# Designing a minibinder for abasic site processing protein

The target was abasic site processing protein, with this sequence: MCFHSKQTKSAQEVENRFKAKIENASLFQLQESCNGFDFGLNPIITDDKPAVIQHFNWGLIPSWSKDEYIKKLTLNARIESVEEKPSFKSSINKRCLVIANGFYEWQWLDSKGKNKIKYEIGVGNDDLFAFAGLYSQWVNAHTGEIKNTYTIVTTQANELMTEIHNIKKRMPIILKPEDEDKWLNHNPINDFSFPYQVPLIAQKKGTHLSLF

The starting design was a 93-residue minibinder: VKKFSEGDFKFFENLEDMADDAKMLLNEFKENKIELTKDEMIRVLEFFVKQYLDKDSELFKEVMSFIEEKVTKGSFTTENFADLIYELYKKAQ

The two are predicted to dock like this:
Amino acid sequence: MCFHSKQTKSAQEVENRFKAKIENASLFQLQESCNGFDFGLNPIITDDKPAVIQHFNWGLIPSWSKDEYIKKLTLNARIESVEEKPSFKSSINKRCLVIANGFYEWQWLDSKGKNKIKYEIGVGNDDLFAFAGLYSQWVNAHTGEIKNTYTIVTTQANELMTEIHNIKKRMPIILKPEDEDKWLNHNPINDFSFPYQVPLIAQKKGTHLSLF
Amino acid sequence: VKKFSEGDFKFFENLEDMADDAKMLLNEFKENKIELTKDEMIRVLEFFVKQYLDKDSELFKEVMSFIEEKVTKGSFTTENFADLIYELYKKAQ
């Protein structure tokens, strides 16, 4: 499960890398740690607007949902079942790029997670990449508020991530640069199933030890 | 003794993994100061059960009835989630 991402590159670096313009500069923030349980606005490129960087809320809310509670359960979508799940099946062809330059995972040193090592994972040189994402627009029936929301698609961990994310052995799908357009053009989900991956680099960030 | 469908056996085969997923998510809620009411806890657990069981199946109804009882009485914990479901499985034999 991936709940912590990083975006610390400048607006110009992001625009240059993705050949897209940030729509609302006031929403753009550098975030050393983006916690998915804040359900915050993060930089997104959608399939229908590939030259525009928008900001969507993390935690996908299906258009049929009566409230936003489901966002707590939809930070990730497992590629193995995403086409069948009620929360995600209507979004299969609502593809987005989730912009980041790193993400965080914890290696558990015991079965209770009391002692763990934090790792930062990326593609090397602190470079920008895109997670494979799905999006949904939800309208609050009581207030009329419109929320554009996304989820990060996850897959079976590769060898590196199996050691780092040892409790669940999952990783987010990071798209190869040449495959970003294929994702946005609705190539079949199975083209991105394991063993699809990019080379990853992990850096130890610190050790958490429980004091009781 | 009830007869279990092929889908019911798949649920029990994946029970520990499902319980671990639920435990990890609930621990993330706690670390992020997300408080759950009893009804919200039942919705979270229902989400995980629905990964494996059809909402119209008899086993789903029995599992959810058991979960609702344990949550309502305050006897549910993430550590005993798998044990509660195995207890239901043993009673069905």
């Amino acid at each position: 499960m991936c709940f912590h991402s990083k975006q610390t590159k400048s607006a110009q670096e992001v625009e240059n890398r993705f050949k897209a313009k940030i729509e609302n500069a006031s929403l753009f923030q550098l975030q050393e740690s983006c916690n998915g349980f804040d359900f915050g606005l993060n930089p997104i490129i959608t399939d229908d607007k590939p030259a525009v960087i928008q900001h969507f809320n993390w935690g996908l809310i299906p258009s049929w949902s009566k409230d936003e509670y489901i966002k707590k359960l939809t930070l990730n979508a497992r590629i193995e079942s995403v086409e069948e799940k009620p929360s995600f099946k209507s979004s299969i062809n609502k593809r987005c790029l989730v912009i980041a330059n790193g993400f965080y995972e914890w290696q558990w040193l015991d079965s209770k997670g009391k002692n763990k090592i934090k790792y930062e994972i990326g593609v090397g040189n602190d470079d920008l990449f895109a997670f494979a994402g799905l999006y949904s627009q939800w309208v609050n029936a009581h207030t009329g508020e419109i929320k554009n929301t996304y989820t990060i698609v996850t897959t079976q961990a590769n060898e590196l991530m199996t050691e780092i994310h040892n409790i669940k052995k999952r990783m987010p799908i990071i798209l190869k640069p040449e495959d970003e357009d294929k994702w946005l053009n609705h190539n079949p989900i199975n083209d991105f199933s394991f063993p699809y991956q990019v080379p990853l680099i992990a850096q130890k960030k610190g050790t958490h030890l429980s004091l009781f | 003794v009830k007869k279990f469908s092929e889908g019911d056996f798949k649920f029990f085969e994946n029970l520990e993994d499902m319980a671990d997923d639920a435990k990890m998510l609930l621990n993330e809620f706690k670390e992020n100061k997300i408080e759950l009411t009893k009804d919200e806890m039942i919705r979270v657990l229902e989400f995980f059960v629905k990964q494996y069981l059809d909402k119209d199946s008899e086993l789903f109804k029995e599992v959810m009835s058991f979960i609702e009882e344990k949550v309502t009485k305050g006897s549910f914990t993430t550590e005993n989630f798998a044990d509660l479901i195995y207890e239901l499985y043993k009673k069905a034999q």

Every structure and every effect described here comes from a computer prediction, and none was measured.

1. The first variant combined three binder mutations, Leu25Ala, Glu31Tyr and Phe47Leu. In the binder's first helix, Leu25 lay against the target's Phe37 and Glu31 formed a salt bridge with its Lys116. Phe47, in the second helix, rested on target Leu73. The calculation disfavored the variant, and the starting design remained the incumbent, the best design so far. No reliable binding arrangement emerged, so there were no new contacts to inspect. Shrinking two hydrophobic side chains while removing a charge pair probably cost too much, though the loss could not be assigned to any one mutation.

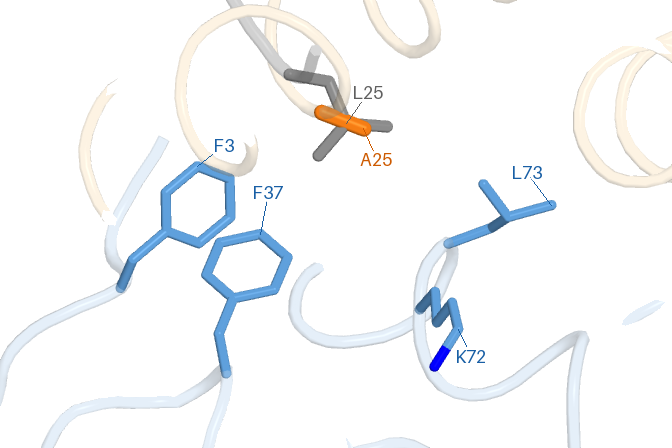
The binder's Leu25Ala is shown near target Phe3, Phe37, Lys72 and Leu73, with the old side chain in gray, the new one in orange and the target's residues in blue. In every panel, a dashed line is a polar contact in that particular model; the text counts only contacts that most of the models share.

2. Asp17Glu lengthened an acidic side chain in the binder's first helix, where the aspartate had paired with the target's Lys168. Predicted affinity was essentially unchanged, and the mutation was not kept. The glutamate, with the same charge and one more methylene group, paired with target Arg78 instead. One salt bridge had apparently been traded for another of similar worth.

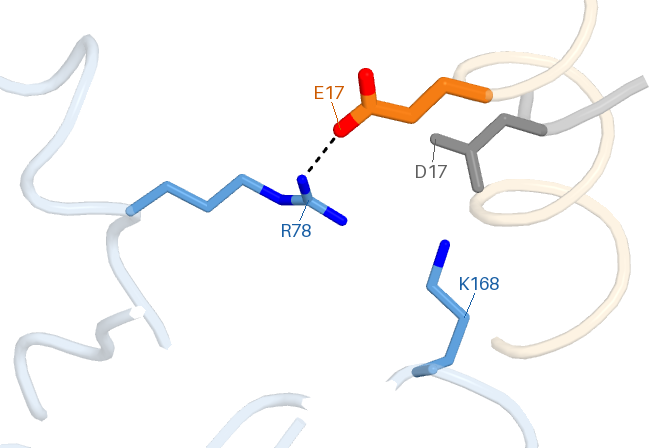
Asp17Glu on the binder is shown with the target's Arg78 and Lys168.

3. Met24Phe put an aromatic ring in the first helix, at a position where methionine touched the target's Met1, Ile167 and Lys168. This variant scored above the incumbent and replaced it. The phenylalanine met the same three residues, while the binder's Asp17 lost its salt bridge to target Lys168. A broad, rigid ring probably covered this patch better than a flexible methionine did. Lysine can belong to such a nonpolar patch because its charge sits at the end of a hydrocarbon chain.

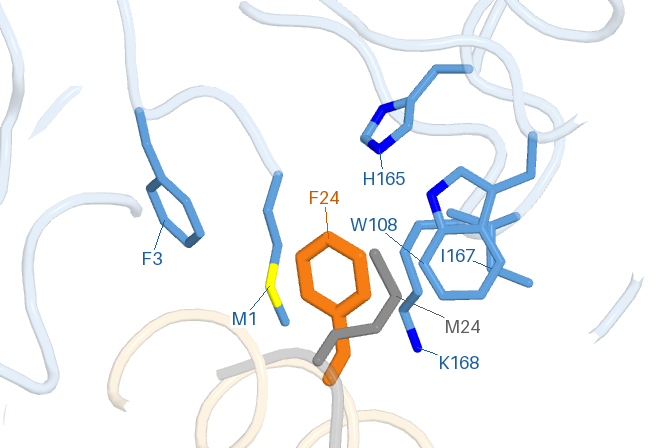
Met24Phe on the binder is shown among target Met1, Phe3, Trp108, His165, Ile167 and Lys168.

4. Asp20Gly, Glu28Arg and Arg43Gln were tried together. The binder's Asp20 only grazed target Lys168, and Glu28 lay across target Phe3 and Phe37. Arg43, in the second helix, formed a salt bridge with target Asp67 and leaned on Tyr69. Predicted affinity decreased, so the incumbent stayed. Arg28 still reached both target phenylalanines but brought a positive charge near the target's Lys116. Gln43 kept the tyrosine contact and lost the salt bridge. Either electrostatic change could have hurt, as could the glycine at position 20, since glycine tends to loosen a helix.

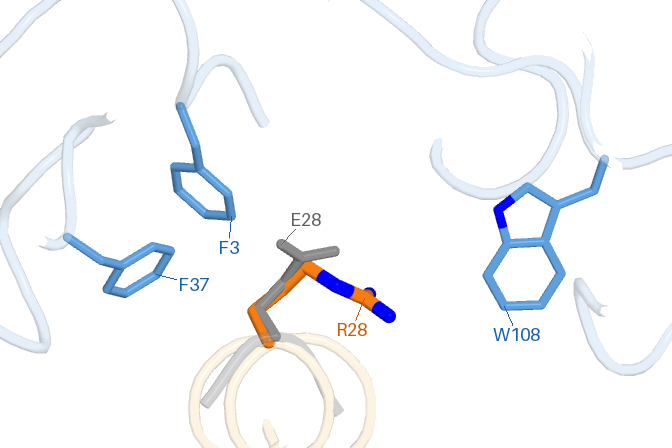
The binder's Glu28Arg is shown beside target Phe3, Phe37 and Trp108.

5. The next variant paired Asn32Tyr with Phe47Val. Asn32, late in the binder's first helix, hydrogen-bonded to target Asn35 and touched Phe37, while the binder's Phe47 covered target Ile70 and Leu73. The pair was predicted to be severely damaging and was dropped. The model could not place this binder with any certainty. Tyrosine may have been too large to reproduce the asparagine's hydrogen bond, and valine too short to span the surface that phenylalanine had covered.

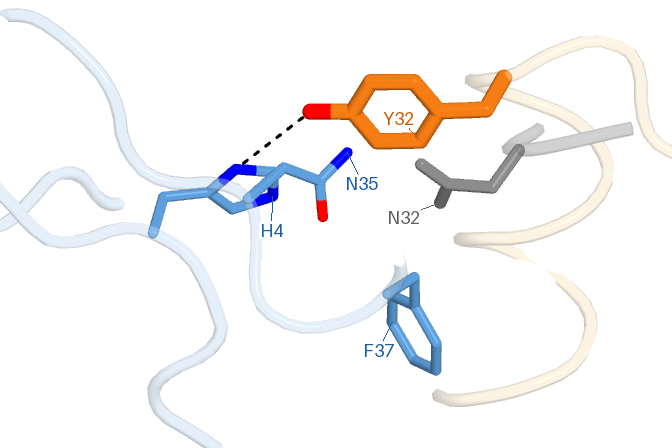
Asn32Tyr on the binder is shown with target His4, Asn35 and Phe37.

6. Glu28Tyr, Glu40Thr and Phe47Leu changed both contacting helices. Glu28 had sat against the target's Phe3 and Phe37, Glu40 had touched its Tyr69 and made a backbone hydrogen bond with it, and Phe47 had lain over its Ile70 and Leu73. The variant scored far below the incumbent and was discarded, with no dependable bound structure to examine. Tyrosine might have crowded position 28, and the β-branched threonine might have weakened the second helix. This was also the third setback involving a smaller residue at 47, although always in the company of other mutations.

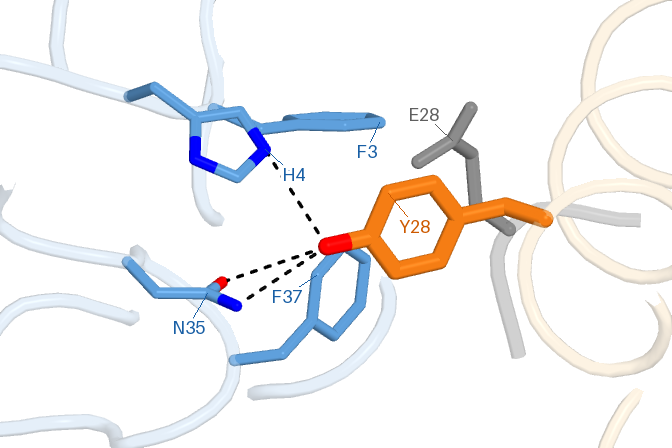
The binder's Glu28Tyr is shown near target Phe3, His4, Asn35 and Phe37.

7. Phe24Arg, Asn32Ala and Val44Lys altered three contact points. The binder's Phe24 sat among target Met1, Ile167 and Lys168, Asn32 engaged target Asn35 and Phe37, and Val44 nestled against target Tyr69 and Leu73. Together the mutations were predicted to destabilize the complex greatly, and none was retained. The binder's position on the target became uncertain. A likely cause was the positive charge placed on two largely nonpolar patches, one of them bordered by a target lysine. Alanine also lacked the amide needed for a side-chain hydrogen bond at position 32.

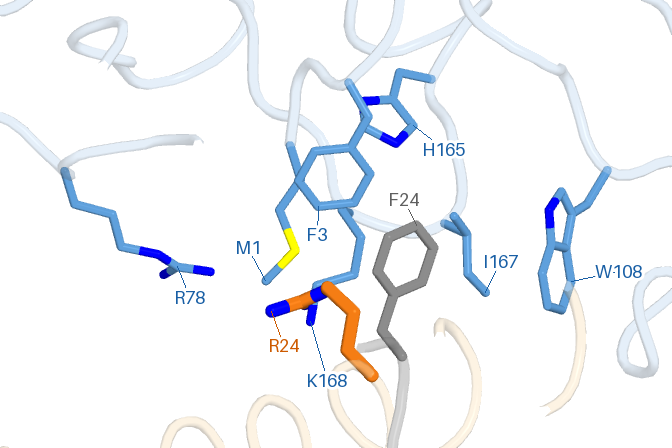
Phe24Arg is shown with the variant laid onto the earlier design's pose, near target Met1, Arg78, Ile167 and Lys168.

8. Leu25Gln, Glu28Val and Phe29Ala all fell on the face of the first helix that met the target's Phe37. Each old residue touched that ring, with Glu28 also reaching target Phe3 and Phe29 reaching target Lys72. The calculation strongly disfavored the combination, leaving the incumbent in place. No convincing complex was found. Making one side chain polar and shortening the other two probably removed much of the nonpolar cover around the target's ring.

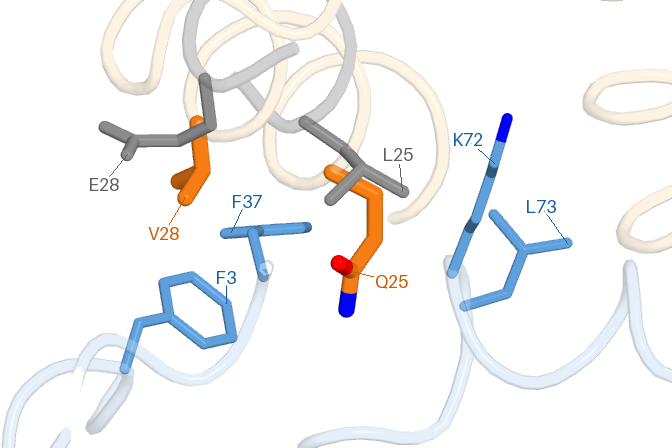
Leu25Gln and Glu28Val on the binder are shown with target Phe3, Phe37, Lys72 and Leu73.

9. Arg43Lys, Gln51Asp and Tyr52Gln ran along the binder's second helix. Arg43 had contacted target Asp67 and Tyr69. Gln51 had rested against target Lys85 and shared a backbone hydrogen bond with it, and Tyr52 had only brushed that lysine. The set was predicted to be tolerated, with no real gain, and was not carried forward. Lys43 stayed on the target's tyrosine but lost the salt bridge, Asp51 exchanged the hydrogen bond for a salt bridge to target Lys85, and Gln52 made no lasting contact. The gains and losses may have cancelled.

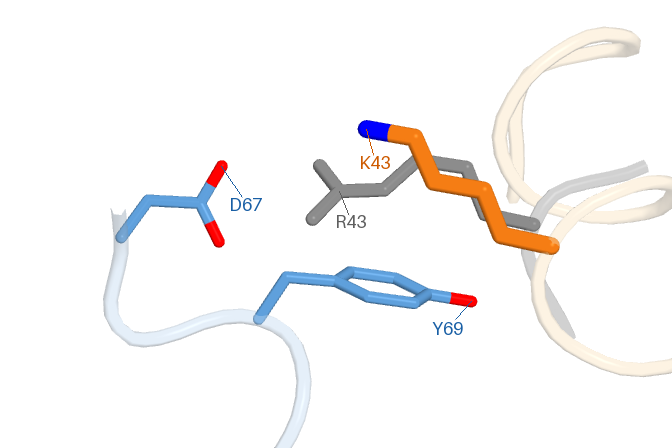
The binder's Arg43Lys is shown beside target Asp67 and Tyr69.

10. Asp17Glu was tried again, now in the design carrying Phe24, where Asp17 had no consistent partner on the target. The variant scored level with the incumbent and was set aside. The glutamate found no consistent partner either, which fitted the view that the choice between these two acids mattered little.

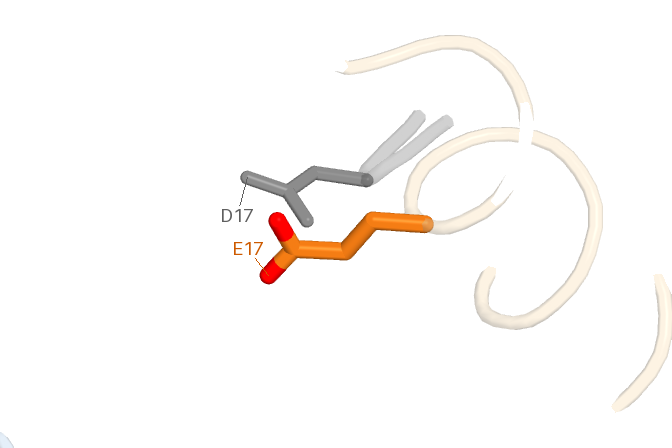
Asp17Glu is shown on the binder, with no target residue close enough to be drawn.

11. This variant joined Asp17Glu to Glu28Gln and Lys50Glu. Of the old binder residues, only Glu28 was in regular contact with the target, at Phe3 and Phe37. Asp17 and the second helix's Lys50 were not. Predicted affinity increased, and all three mutations passed into the new incumbent. Gln28 kept both aromatic contacts, Glu50 lightly touched target Pro86, and Glu17 remained unengaged. Since Asp17Glu alone had made no difference, the other two were the likelier contributors. A neutral amide should be easier than a carboxylate to bury against aromatic rings, and an acid at position 50 may have suited the nearby target Lys85 better than a lysine had.

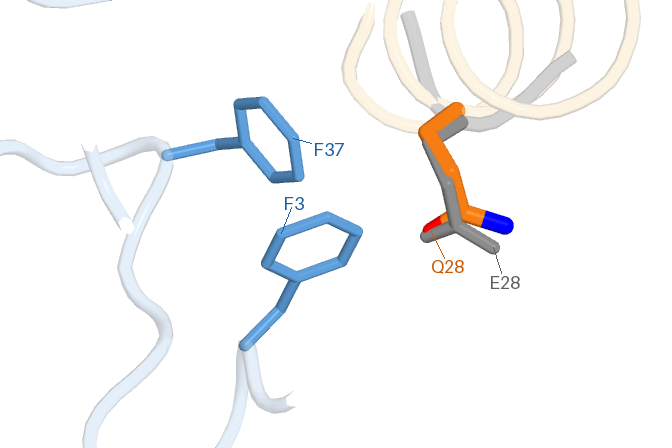
Glu28Gln on the binder is shown with target Phe3 and Phe37.

12. Phe29Val was made alone, at a first-helix position whose ring lay against the target's Phe37 and Lys72. Predicted affinity fell sharply, and the phenylalanine was kept. The model no longer settled on a trustworthy complex. Here the effect belonged to a single mutation, and it showed that being hydrophobic was not enough. Valine probably lacked the reach and flat surface of the ring, and it is also less comfortable in a helix. The earlier variant containing alanine at this position fitted the same reading.

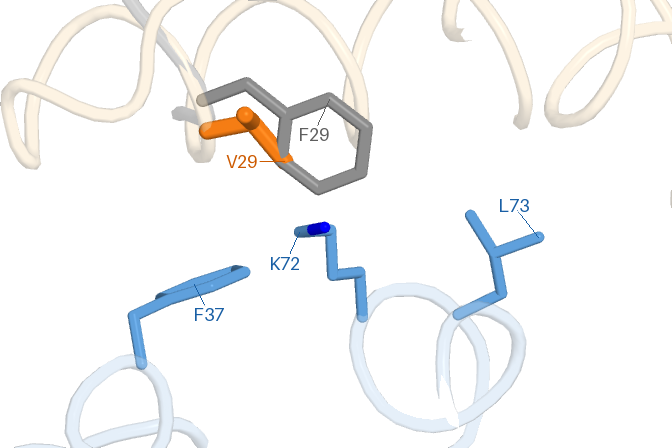
The binder's Phe29Val is shown near target Phe37, Lys72 and Leu73.

13. Phe24Val, Gln28Tyr and Val44Met reshaped three interface side chains. Phe24 had contacted the target's Met1, Ile167 and Lys168, Gln28 its Phe3 and Phe37, and Val44 its Tyr69 and Leu73. The variant was predicted to be highly damaging and went no further. Its placement was too uncertain to yield contacts. Valine may have left a gap at 24, while the larger residues at 28 and 44 may have crowded their sites. Both variants with Tyr28 had now fared badly, though neither isolated it.

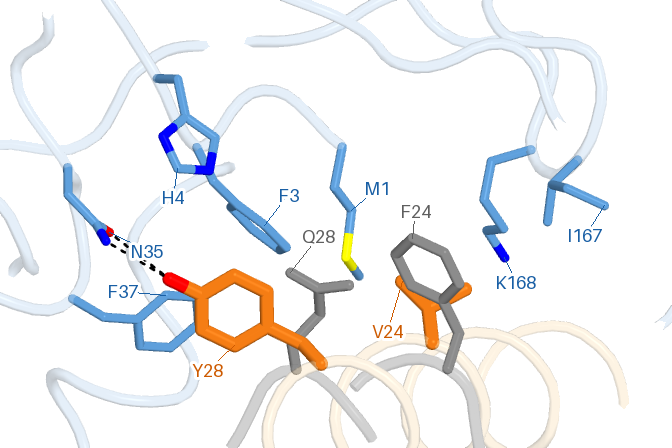
Phe24Val and Gln28Tyr on the binder are shown among target Met1, Phe3, Phe37, Ile167 and Lys168.

14. Leu25Ile came with Leu36Pro. The binder's Leu25 touched target Phe37, and Leu36, in the loop between the first two helices, touched target Tyr69. The pair was predicted to stabilize the complex, and this variant became the incumbent. Ile25 contacted target Met1 and Phe3 in place of Phe37, while Pro36 only skimmed the tyrosine. Isoleucine's different branching may have fitted the target's N-terminal residues well, and proline may have stiffened the loop enough to offset its reduced contact. Neither mutation was tested alone.

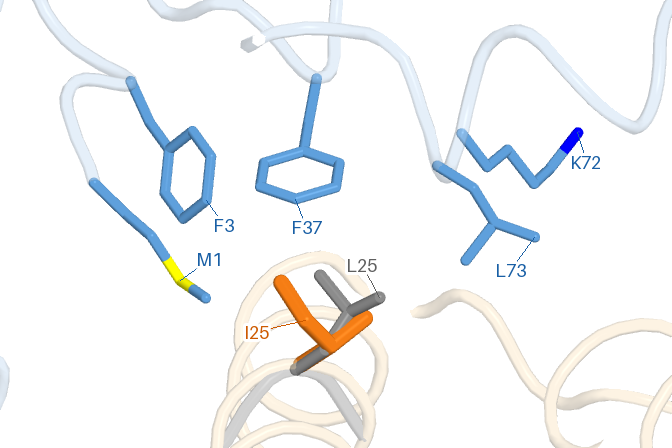
The binder's Leu25Ile is shown with target Met1, Phe3, Phe37, Lys72 and Leu73.

15. Gln93Leu changed the binder's C-terminal residue, which had no regular contact with the target. The calculation was indifferent to it, and the glutamine stayed. Leucine did not engage the target either, so its extra hydrophobicity presumably had nothing to act on. Elsewhere the binder's Ile34 lost its contact with target Phe37, at no evident cost.

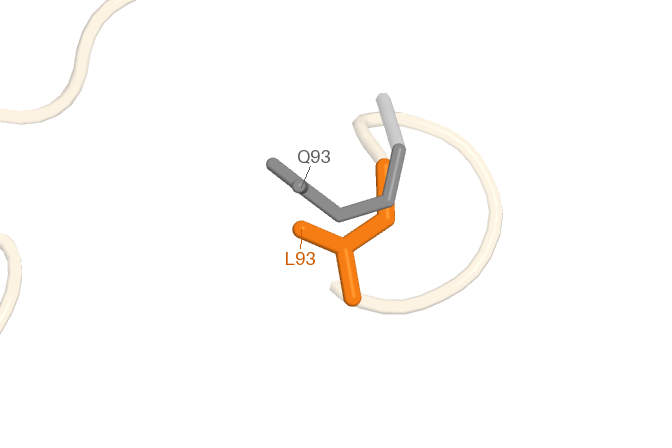
Gln93Leu is shown on the binder, with no target residue near enough to appear.

16. Ala19Gln was combined with Arg43Lys. Ala19, in the first helix, had no stable target contact, whereas Arg43 paired with the target's Asp67 and lay against its Tyr69. The variant scored below the incumbent and was not adopted. Gln19 stayed clear of the target, and Lys43 held the salt bridge but lost the tyrosine. Arginine's flat guanidinium group may be better at serving both partners at once, since lysine had kept only one in variant 9 as well. That variant had broken even, however, so a cost from Ala19Gln could not be excluded.

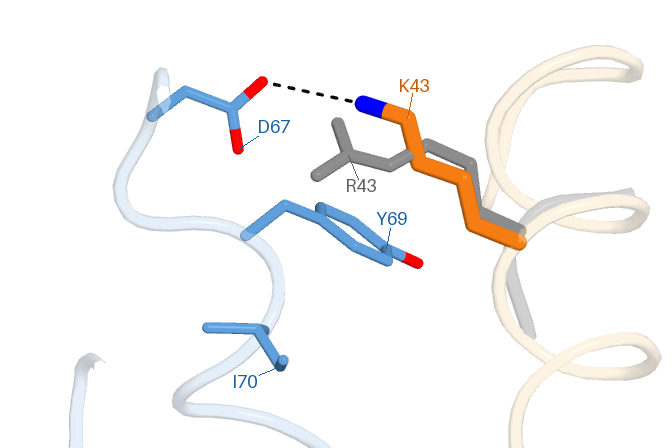
Arg43Lys on the binder is shown beside target Asp67, Tyr69 and Ile70.

17. Glu31Lys, Arg43Lys and Phe47Tyr were introduced together. Glu31 had formed a salt bridge with the target's Lys116, Arg43 had engaged its Asp67 and Tyr69, and Phe47 had rested on its Leu73 and Thr74. Predicted affinity dropped steeply, and the incumbent stood. Lys31 now faced target Lys116 with the same charge, and Lys43 retained only Tyr69. Tyr47 moved to target Ile70 and hydrogen-bonded to Asp67. The binder's Phe24 gained a contact with target Phe3, but Val44 parted from target Tyr69 and Glu50 from target Pro86. Charge repulsion and a shifted second helix probably outweighed the new interactions.

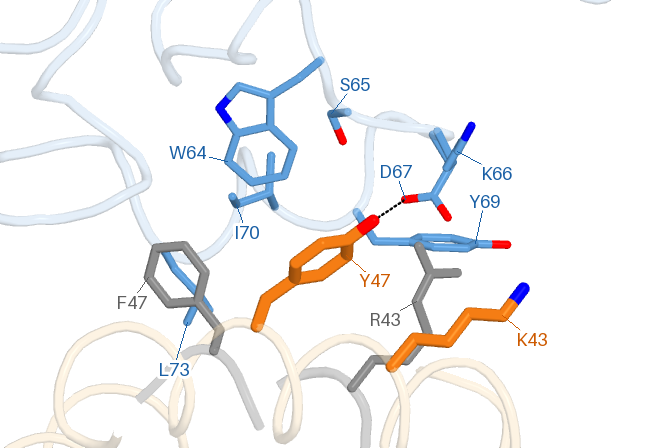
Phe47Tyr and Arg43Lys are shown with the old binder laid onto the new pose, near target Asp67, Tyr69, Ile70 and Leu73.

18. Ala92Phe and Gln93Leu placed two large hydrophobic residues at the binder's C-terminus, at the end of the fourth helix and just beyond it. Neither old residue had a persistent target contact. The variant was disfavored by the calculation and was not kept. The new side chains also stayed off the target, yet the binder's Val44 lost target Tyr69 and Glu50 lost target Pro86. Because Gln93Leu alone had been neutral, suspicion fell on Ala92Phe or the combination. The contacts did not explain how the effect reached the interface.

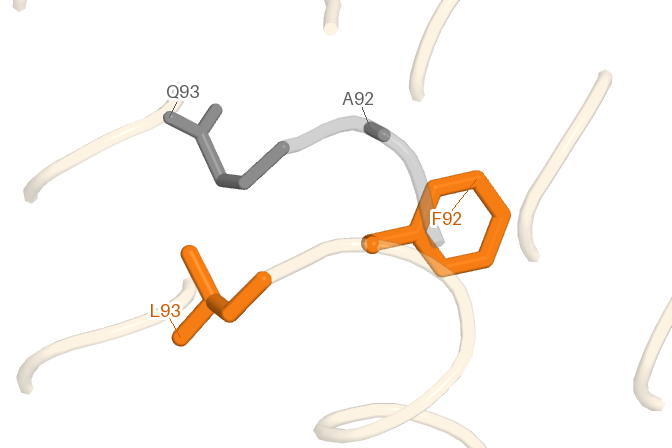
Ala92Phe and Gln93Leu are shown with the old binder laid onto the new pose and no target residue close enough to be drawn.

The best design overall was variant 14, which carried Asp17Glu, Met24Phe, Leu25Ile, Glu28Gln, Leu36Pro and Lys50Glu. It scored far above the starting design, and its interface was predicted with confidence.

Its sequence was: VKKFSEGDFKFFENLEEMADDAKFILNQFKENKIEPTKDEMIRVLEFFVEQYLDKDSELFKEVMSFIEEKVTKGSFTTENFADLIYELYKKAQ

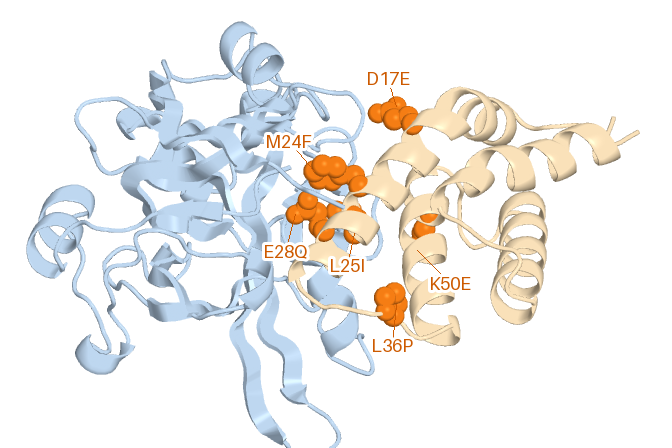
The whole final complex is shown with the target in pale blue, the binder in pale orange and the side chains that differ from the start as orange spheres.

For this target, the predictions favored a nonpolar core on two binder helices, edged with matching charges. On the first helix, the clearest preferences were for phenylalanine at 24, against target Met1, Ile167 and Lys168, and at 29, against target Phe37, Lys72 and Leu73. Each was supported by a single mutation. Ile25 and the neutral Gln28, both introduced alongside other changes, covered target Met1, Phe3 and Phe37 between them. The binder's Asn32 supplied a hydrogen bond to target Asn35, and Ile34 in the following loop added contact with target Phe37 and Lys72.

On the second helix, the favored design kept a compact Val44 and an aromatic Phe47 over target Leu73, with Glu40 against target Tyr69 and Arg43 engaging both Tyr69 and Asp67. The binder's Glu50 and Gln51 made backbone hydrogen bonds with target Lys85. Acids on the first helix met the target's basic residues: in the final model, Glu17 paired with Arg78, Asp21 with Lys168, and Glu31 with Lys116.

The predictions argued most directly against shrinking the binder's Phe29. With less certainty, because the mutations came in groups, they also disfavored small or charged residues at 24, small or polar ones at 25, tyrosine at 28 or 32, long side chains at 44, replacements for Phe47, and positive charge near target Lys116. Adding hydrophobic bulk at the binder's C-terminus, away from the interface, brought no predicted benefit.